Nanobody variants against a Caudoviricetes HNH endonuclease

The nanobody covers a patch of strands and loops near the N-terminus of an HNH endonuclease from Caudoviricetes, reaching a helix at one edge. The surface mixes hydrophobic side chains with several glutamates and exposed backbone groups. All structures and effects on binding here are computed from predicted interfaces rather than measured.

Target sequence: MQEEQWVEVEGYPNYAVSSYGRVMNVNTGEELSLRDNGRGYMRVALSNEGRVRDFYVQQLVAQAFFGAFDAGEQIEWVNGDRSNNQLENLRLKKRSRQMLYDEYGYVEDQSKVRGERVRIVETGQVFRTARDCARHINGNFSAIYKCLRGDRNYHRGYSFEYYKEEAEAA

Starting nanobody: EVQLVESGGGLVQPGGSLRLSCAASGFKFRHYYMSWVRQAPGKGLEWIGRISSRGRTKYNPSLQSLVTISRDNSKNTLYLQMNSLRAEDTATYYCARDVLMNAGYDYWGQGTTVTVSS

Predicted complex (target, then binder):
Amino acid sequence: MQEEQWVEVEGYPNYAVSSYGRVMNVNTGEELSLRDNGRGYMRVALSNEGRVRDFYVQQLVAQAFFGAFDAGEQIEWVNGDRSNNQLENLRLKKRSRQMLYDEYGYVEDQSKVRGERVRIVETGQVFRTARDCARHINGNFSAIYKCLRGDRNYHRGYSFEYYKEEAEAA
Amino acid sequence: EVQLVESGGGLVQPGGSLRLSCAASGFKFRHYYMSWVRQAPGKGLEWIGRISSRGRTKYNPSLQSLVTISRDNSKNTLYLQMNSLRAEDTATYYCARDVLMNAGYDYWGQGTTVTVSS
């Protein structure tokens, strides 16, 4: 067992989160009870100046100990147990970067109309629309939009991002 | 090999000001709360204040008008600014790594001595 570290929760100065996934009110010295959302994700309610918000514990631990991470990074549980938020059980997964368009399935990009293109992070495949992406993976475009705006991490085992051709010079 | 090394102590006249520094090494400084503690000759330890990993401070109420604690995580350095010093502020001043949860301090510096005398 390694030394437990404690870092103040950003924006919530009365609370600290530990490298063991514990959360404490630093003014009272009391450890907060964590709640399962019903699917193994642990949550805690924190207050600042009378306003209460729920936070996922893995997010608190990752922010505190990995620092600010990029929008394309996501939290994984090393042993698959989503309720185990010890720092040693968490890692950040960086998205794959695709440099060319000729990956399977998207060389069909003809001079298309306006709209934000969608890329599957893991494969680098780029689609004209979220609907095209959904059709390709036999999935649901609504779920892809949830992933794109950050409300959901994965759909059909993939993660997604908006793609702009000018930003990906060859 | 956690190390904490205080500096900046010395002789100062009553009413004067002094800034102490604590250089930290051997651990991830930004992941720890830190405290300043002092011990006057022949007296027990007196807690001065605590600073969170992100710079939020809490002070001993009897001292809070006289002291300011700050930190620079990019330089792994903790600071103590003291103002309006009096003879009773003569003490050895220590920085300490705070482990919270009423467990106290696991590492201390060797201290720097402040003498307030005319």
């Amino acid at each position: 067992m390694q030394e437990e570290q404690w870092v103040e929760v950003e924006g919530y100065p009365n609370y600290a989160v530990s490298s063991y996934g514990r959360v404490m009110n630093v003014n009272t010295g009391e450890e907060l009870s964590l709640r399962d959302n019903g699917r193994g994700y642990m949550r805690v309610a924190l207050s600042n100046e009378g306003r209460v918000r729920d936070f996922y514990v893995q997010q608190l631990v990752a922010q505190a100990f990995f620092g600010a991470f990029d929008a394309g990074e996501q939290i994984e549980w090393v042993n698959g147990d989503r309720s185990n938020n010890q720092l040693e059980n968490l890692r950040l997964k960086k998205r794959s970067r695709q440099m060319l368009y000729d990956e399977y399935g998207y060389v069909e990009d003809q001079s298309k109309v306006r709209g934000e293109r969608v890329r599957i992070v893991e494969t680098g495949q780029v689609f004209r629309t979220a609907r095209d992406c959904a059709r390709h993976i036999n999935g649901n475009f609504s779920a892809i939009y949830k992933c794109l705006r950050g409300d959901r991490n994965y759909h059909r085992g993939y993660s997604f991002e908006y793609y702009k051709e000018e930003a990906e010079a060859a | 090999e956690v190390q904490l090394v205080e500096s900046g102590g010395g002789l100062v006249q009553p009413g004067g000001s002094l800034r102490l520094s604590c250089a930290a090494s051997g651990f991830k400084f930004r992941h720890y709360y830190m405290s300043w503690v002092r011990q006057a000759p022949g007296k027990g330890l007196e807690w001065i204040g605590r600073i969170s990993s992100r710079g939020r401070t809490k002070y001993n109420p009897s001292l809070q008008s006289l002291v300011t604690i700050s930190r620079d995580n990019s330089k792994n350095t903790l600071y103590l600014q003291m103002n309006s010093l009096r003879a009773e502020d003569t003490a050895t001043y220590y920085c300490a790594r705070d482990v919270l949860m009423n467990a106290g301090y696991d590492y201390w510096g060797q201290g720097t001595t402040v003498t307030v005398s005319s």

Numbering runs sequentially along each chain, not by an antibody scheme, and all replacements are in the binder. At the start, the binder's CDR1 lies over target Gln5, Trp6 and Val7, CDR2 gathers around target Glu8, and CDR3 covers target Trp6 and Met24. Each variant is built on and compared with the current lead, initially the starting nanobody.

Predicted affinity following Arg56Pro + Leu100Val turns out much lower. In the current lead, CDR2 Arg56 rests against target Pro13 and CDR3 Leu100 against target Trp6 and Met24. The variant cannot be placed reliably, so its contacts are unknown. Proline may distort CDR2, or valine may be too short for the hydrophobic patch.

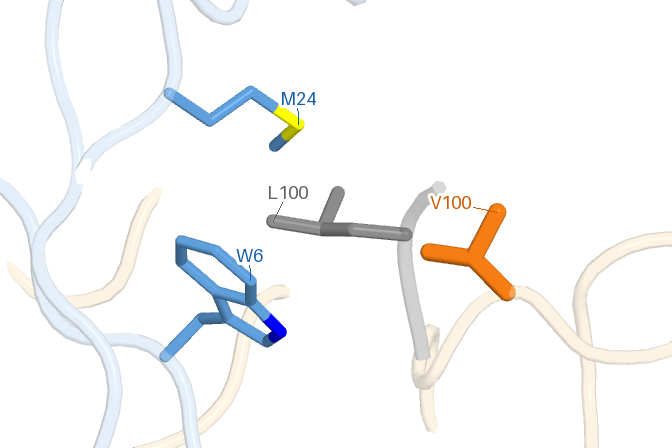
Leu100Val overlaid on the earlier pose, with the old side chain gray, the new one orange and target Trp6 and Met24 blue. Dashes in these pictures mark polar contacts in a single prediction; a bond that most other predictions lack is treated as absent in the text.

Carrying Ala103Arg, the modelled complex appears more stable, and this variant becomes the current lead. Neither alanine nor arginine at this CDR3 position makes a persistent contact in this comparison, so the contacts do not explain the gain. A positive charge may simply suit the acidic surface.

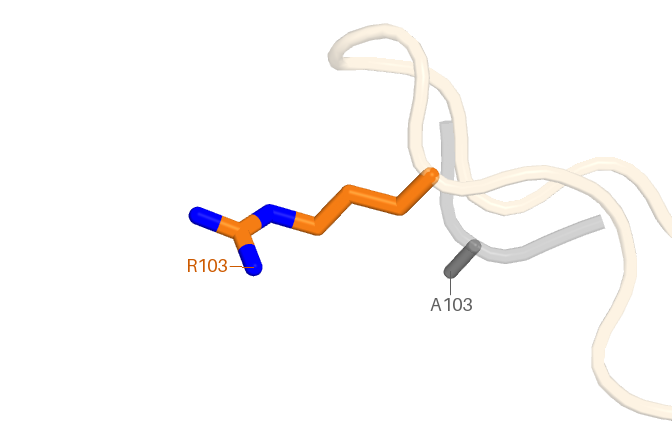
Ala103Arg, with no target residue near enough to be drawn.

His31Thr is predicted to bind far more loosely than the current lead. CDR1 His31 hydrogen-bonds to target Gln5, fits against target Gln5, Val7 and Phe65, and pairs its backbone with that of target Trp6. No dependable binding mode emerges with threonine, which probably cannot fill the space occupied by the ring.

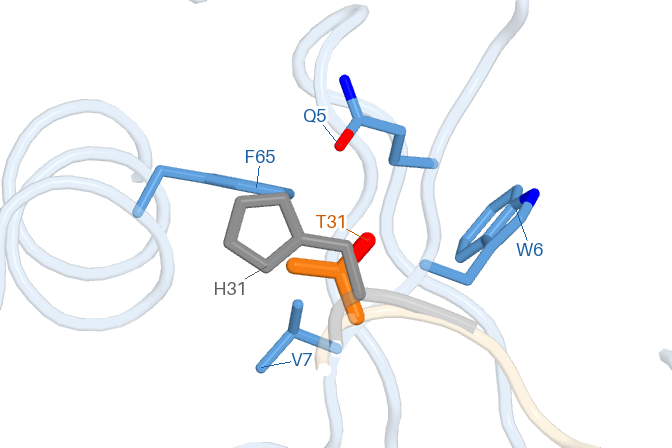
His31Thr overlaid on the earlier pose, with target Gln5, Trp6, Val7 and Phe65.

Computed affinity after Ser53His + Met101Asn falls sharply. CDR2 Ser53 touches target Val7 and hydrogen-bonds to the backbone of target Glu8, while CDR3 Met101 lies across target Trp6, Arg22, Met24 and Glu31. The variant's placement is uncertain. Histidine may crowd the target strand, or the shorter, polar asparagine may give up useful packing.

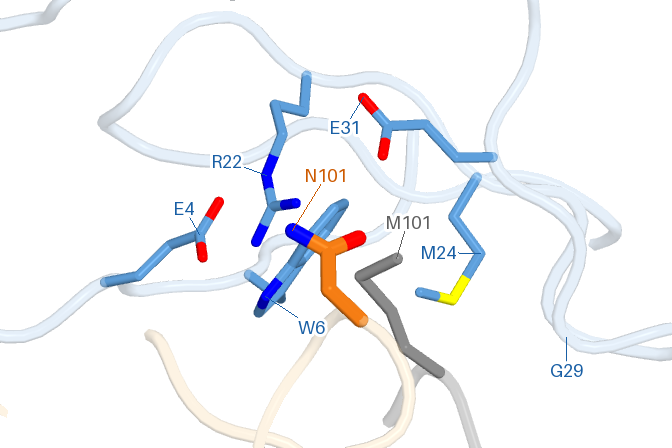
Met101Asn overlaid on the earlier pose, with target Trp6, Arg22, Met24 and Glu31.

With Ser53Thr + Met101Pro, the predicted complex appears far more stable, and both replacements are carried forward. Thr53 keeps the contacts serine makes, while Pro101 leaves methionine's partners for target Val26 and Gly29. Elsewhere, binder Arg54 gains a salt bridge to target Glu10, Leu100 reaches target Val26, and Asn102 hydrogen-bonds to the backbone of target Thr28. Proline may hold CDR3 in a shape that fits this target loop, although either replacement could contribute.

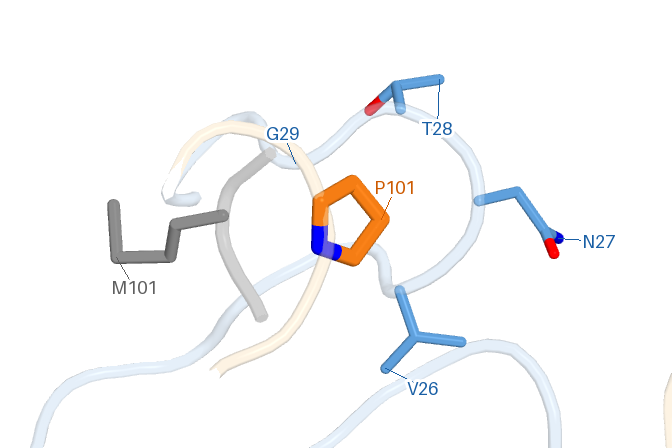
Met101Pro, with the old binder overlaid on the new pose, beside target Val26, Asn27, Thr28 and Gly29.

Lys28Thr + Arg56Thr is expected to bind more tightly, and the pair joins the current lead. Binder position 28, in CDR1, only grazes target Gln5 with either residue. Arg56 by now leans on target Glu8, whereas Thr56 hydrogen-bonds to it and touches target Pro13. A short hydroxyl side chain meeting the carboxylate is a plausible source of the gain, though its effect is not isolated.

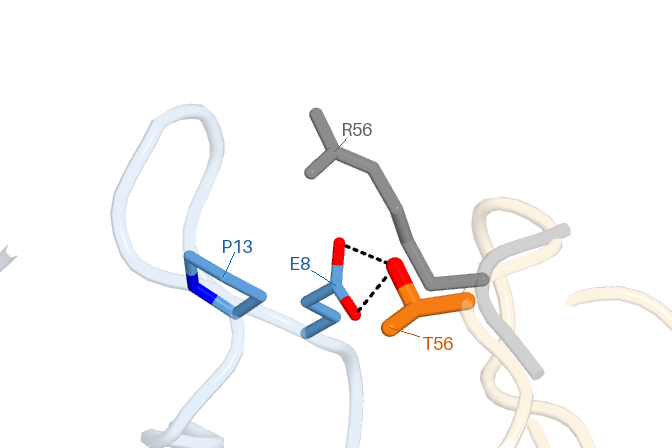
Arg56Thr with target Glu8 and Pro13.

Predicted affinity following Thr53Ser + Gly104Ala comes out lower. Ser53 retains the contacts with target Val7 and Glu8, and CDR3 position 104 has no lasting contact either way. The losses lie elsewhere: binder Tyr33 leaves target Glu8, Leu100 leaves target Val26, and Asn102 loses its bond to target Thr28. Removing one methyl group or adding the other may shift the loops.

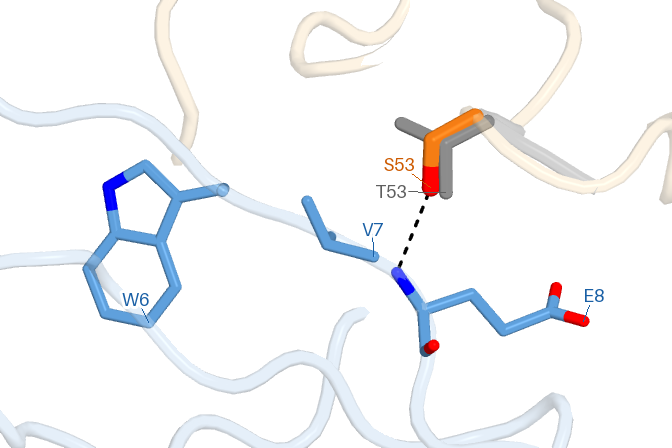
Thr53Ser with target Trp6, Val7 and Glu8.

Carrying Tyr33Ile + Leu100Val, the modelled complex appears much less stable. CDR1 Tyr33 spans target Trp6, Glu8, Ala16 and Val26, and binder Leu100 covers target Trp6, Met24 and Val26. The variant finds no convincing position on the target. Two smaller, beta-branched side chains probably cover this shared hydrophobic patch poorly.

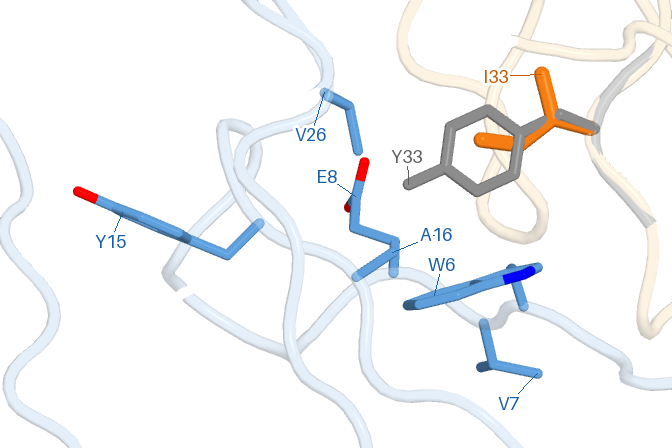
Tyr33Ile overlaid on the earlier pose, with target Trp6, Glu8, Ala16 and Val26.

Leu100Ile + Pro101Leu is computed to be far looser than the current lead. Ile100 keeps target Trp6 and Met24 but misses Val26, and Leu101 contacts target Val26, Asn27 and Thr28 in place of Val26 and Gly29. Binder Arg50 and Asn102 lose their hydrogen bonds to the backbone of target Val26 and Thr28, respectively. The fit along this target loop seems to suffer, even though binder Arg103 moves away from the like charge of target Arg22.

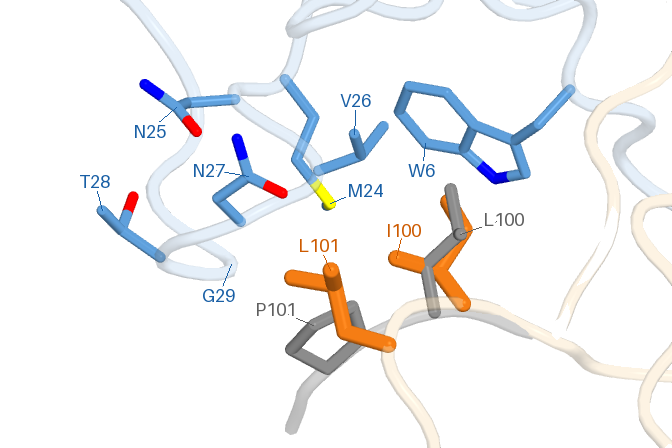
Leu100Ile + Pro101Leu with target Trp6 and the stretch from Met24 to Gly29.

Expected affinity after Thr53Ser + Asn102Asp is lower. Position 53 keeps its partners, but Asp102 loses asparagine's hydrogen bond to the backbone of target Thr28, perhaps because aspartate lacks the amide donor. Also lost are the contacts of Tyr33 with target Glu8 and Pro101 with target Gly29, and the salt bridge from Arg54 to target Glu10. Either replacement could be responsible.

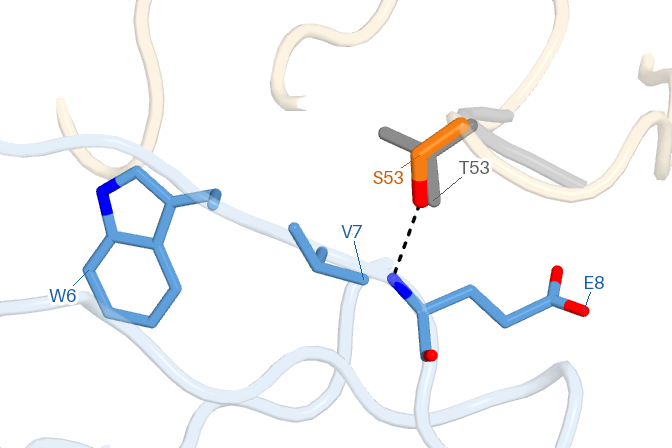
Thr53Ser beside target Trp6, Val7 and Glu8.

With Pro101Phe, the computed complex appears less stable. The ring meets target Thr28 and Gly29, where proline meets Val26 and Gly29. Binder Tyr33 parts from target Glu8, Leu100 from target Val26, and Asn102 from the backbone of target Thr28. This single replacement suggests that compact, rigid proline helps position its neighbours in a way a larger hydrophobic group does not.

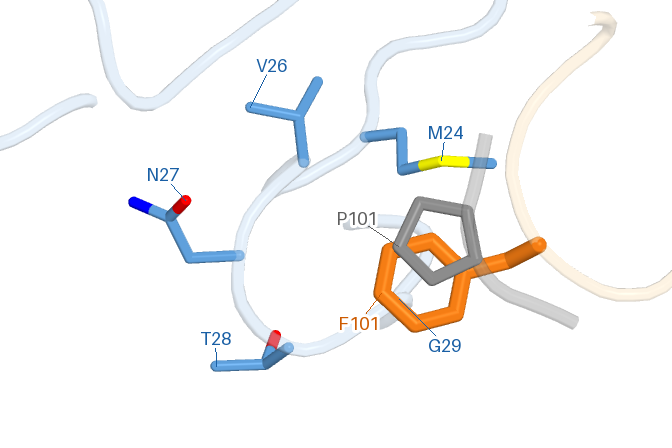
Pro101Phe with target Met24, Val26, Thr28 and Gly29.

His31Phe + Thr53Ser is predicted to bind more loosely. Phe31 preserves histidine's packing and the backbone bond to target Trp6, but its ring cannot supply the hydrogen bond to target Gln5. Ser53 keeps its local contacts, while binder Arg54 loses the salt bridge to target Glu10. The missing polar contacts may account for the decline, which cannot be assigned to phenylalanine alone.

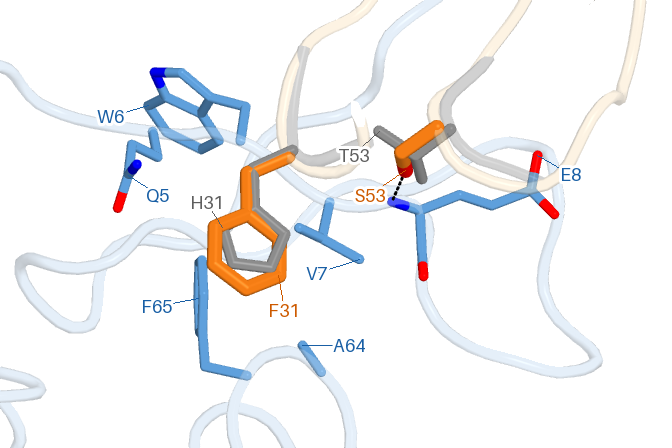
His31Phe + Thr53Ser with target Gln5, Trp6, Val7, Glu8 and Phe65.

Modelled affinity following Tyr33His + Arg103Gly turns out much lower. In the current lead, Tyr33 covers the patch around target Trp6, and Arg103 now forms a salt bridge with target Glu4 and touches target Met24, despite lying near target Arg22. The variant has no reliable placement. Histidine offers less hydrophobic surface, and glycine removes a charged side chain while freeing the backbone, so both may hurt.

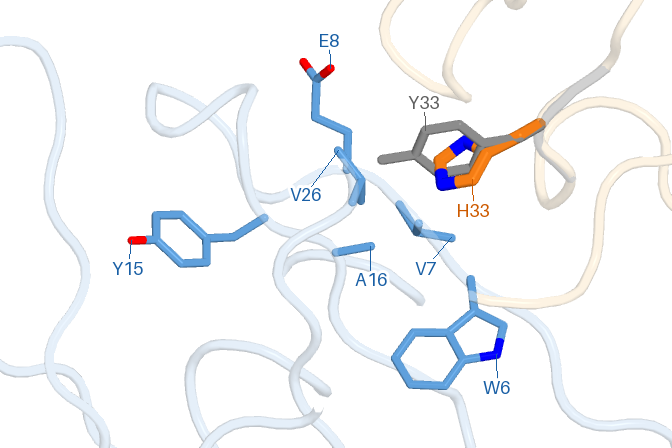
Tyr33His overlaid on the earlier pose, with target Trp6, Glu8, Ala16 and Val26.

Carrying Tyr33Trp, the predicted complex appears less stable. Trp33 gains a hydrogen bond to the backbone of target Trp6 and still touches target Glu8 and Val26, but gives up packing against target Trp6 and Ala16. Binder His31 loses its backbone bond to target Trp6, Lys58 its hydrogen bond to target Asn27, and Leu100 its contact with target Val26. The larger ring seems to displace its neighbours.

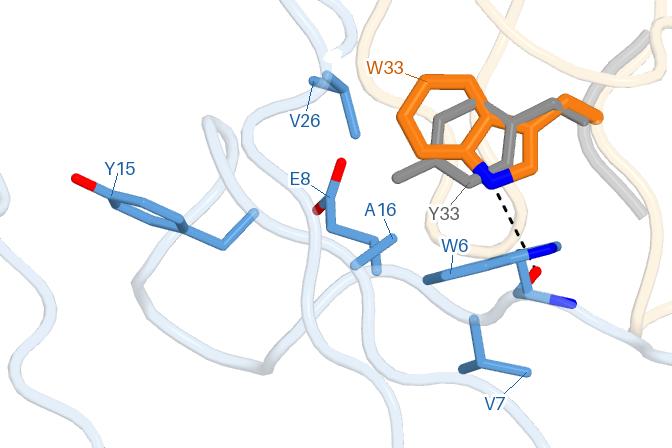
Tyr33Trp with target Trp6, Glu8, Ala16 and Val26.

Thr28Pro + Thr56Arg is expected to be looser than the current lead. Binder position 28 still only brushes target Gln5. Arg56 stays against target Pro13 but lacks threonine's hydrogen bond to target Glu8. This fits a useful role for the hydroxyl, although proline could also alter CDR1.

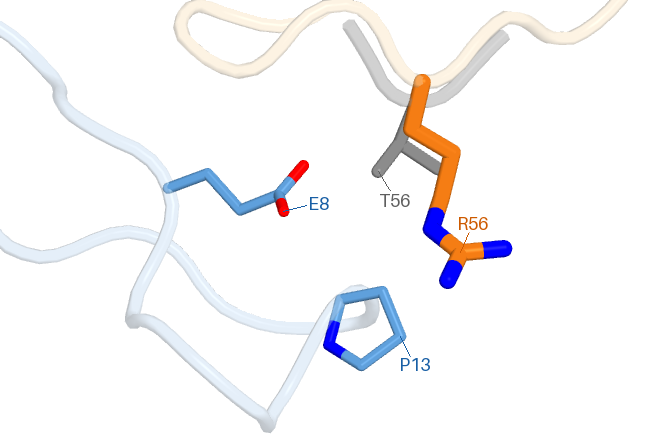
Thr56Arg with target Glu8 and Pro13.

Predicted affinity after Tyr107Phe is essentially unchanged, and the current lead keeps tyrosine. Either ring, at the end of CDR3, makes only glancing contact with target Glu3, so the hydroxyl appears to contribute little.

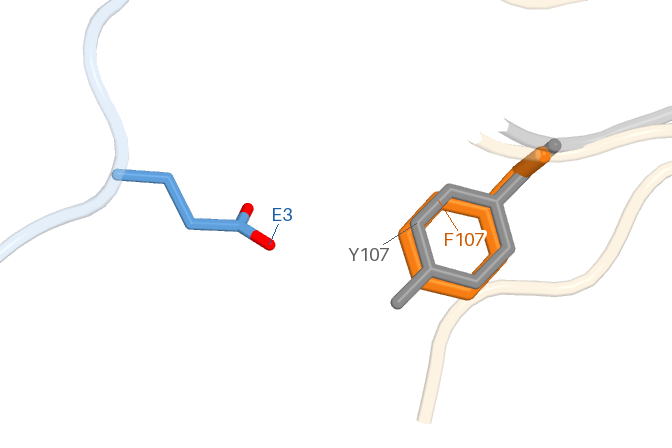
Tyr107Phe with target Glu3.

With Thr56Lys + Pro101Tyr, the modelled complex appears far less stable. The pair removes the threonine that bonds to target Glu8 and the proline seated on target Val26 and Gly29, and no trustworthy arrangement is found for the variant. Long, flexible lysine may be a poor substitute for the hydroxyl, and tyrosine may disturb CDR3 as phenylalanine seems to.

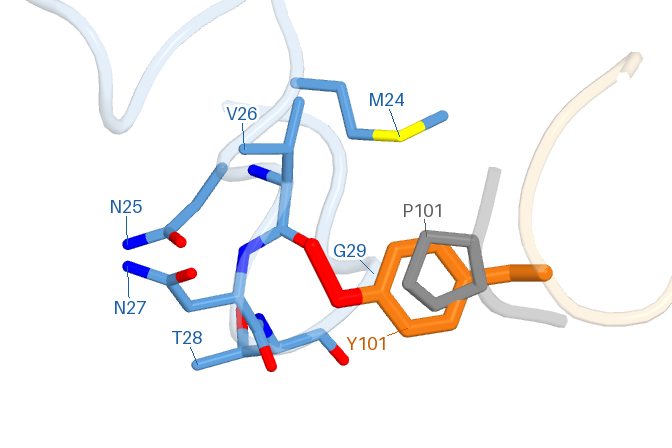
Pro101Tyr overlaid on the earlier pose, with target Met24, Val26, Thr28 and Gly29.

The best design overall carries Lys28Thr + Ser53Thr + Arg56Thr + Met101Pro + Ala103Arg. It ranks far above the start in predicted binding, with a confidently modelled interface.

Final nanobody: EVQLVESGGGLVQPGGSLRLSCAASGFTFRHYYMSWVRQAPGKGLEWIGRISTRGTTKYNPSLQSLVTISRDNSKNTLYLQMNSLRAEDTATYYCARDVLPNRGYDYWGQGTTVTVSS

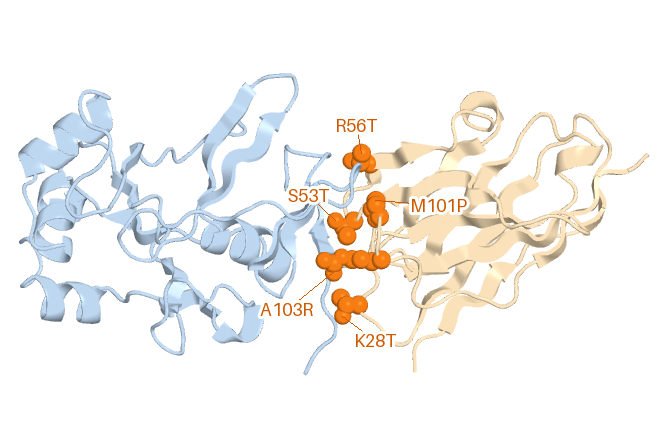
The whole final complex, with the target pale blue, the binder pale orange and side chains that differ from the start as orange spheres.

The predictions favor a binder that covers target Trp6, Met24 and Val26 with tyrosine at 33 and leucine at 100, and sets histidine at 31 against target Gln5, Val7 and Phe65. In CDR2 they favor small hydroxyl side chains around target Glu8, namely Ser52, Thr53 and Thr56, though the evidence for both threonines comes from paired replacements and Ser52 is never varied. Along the target loop from Val26 to Gly29, they favor compact Pro101, with Arg50 and Asn102 bonding to the target backbone. Binder arginines at 54, 97 and 103 meet target Glu10, Glu3 and Glu4, respectively.

The predictions argue against threonine at binder position 31, tryptophan at 33 and bulky residues at 101. Paired replacements also caution against smaller residues at 33, beta-branched ones at 100 and long basic ones at 56, despite the nearby acid. On this surface, the favored side chains are those that fit while leaving their neighbours' packing and hydrogen bonds intact.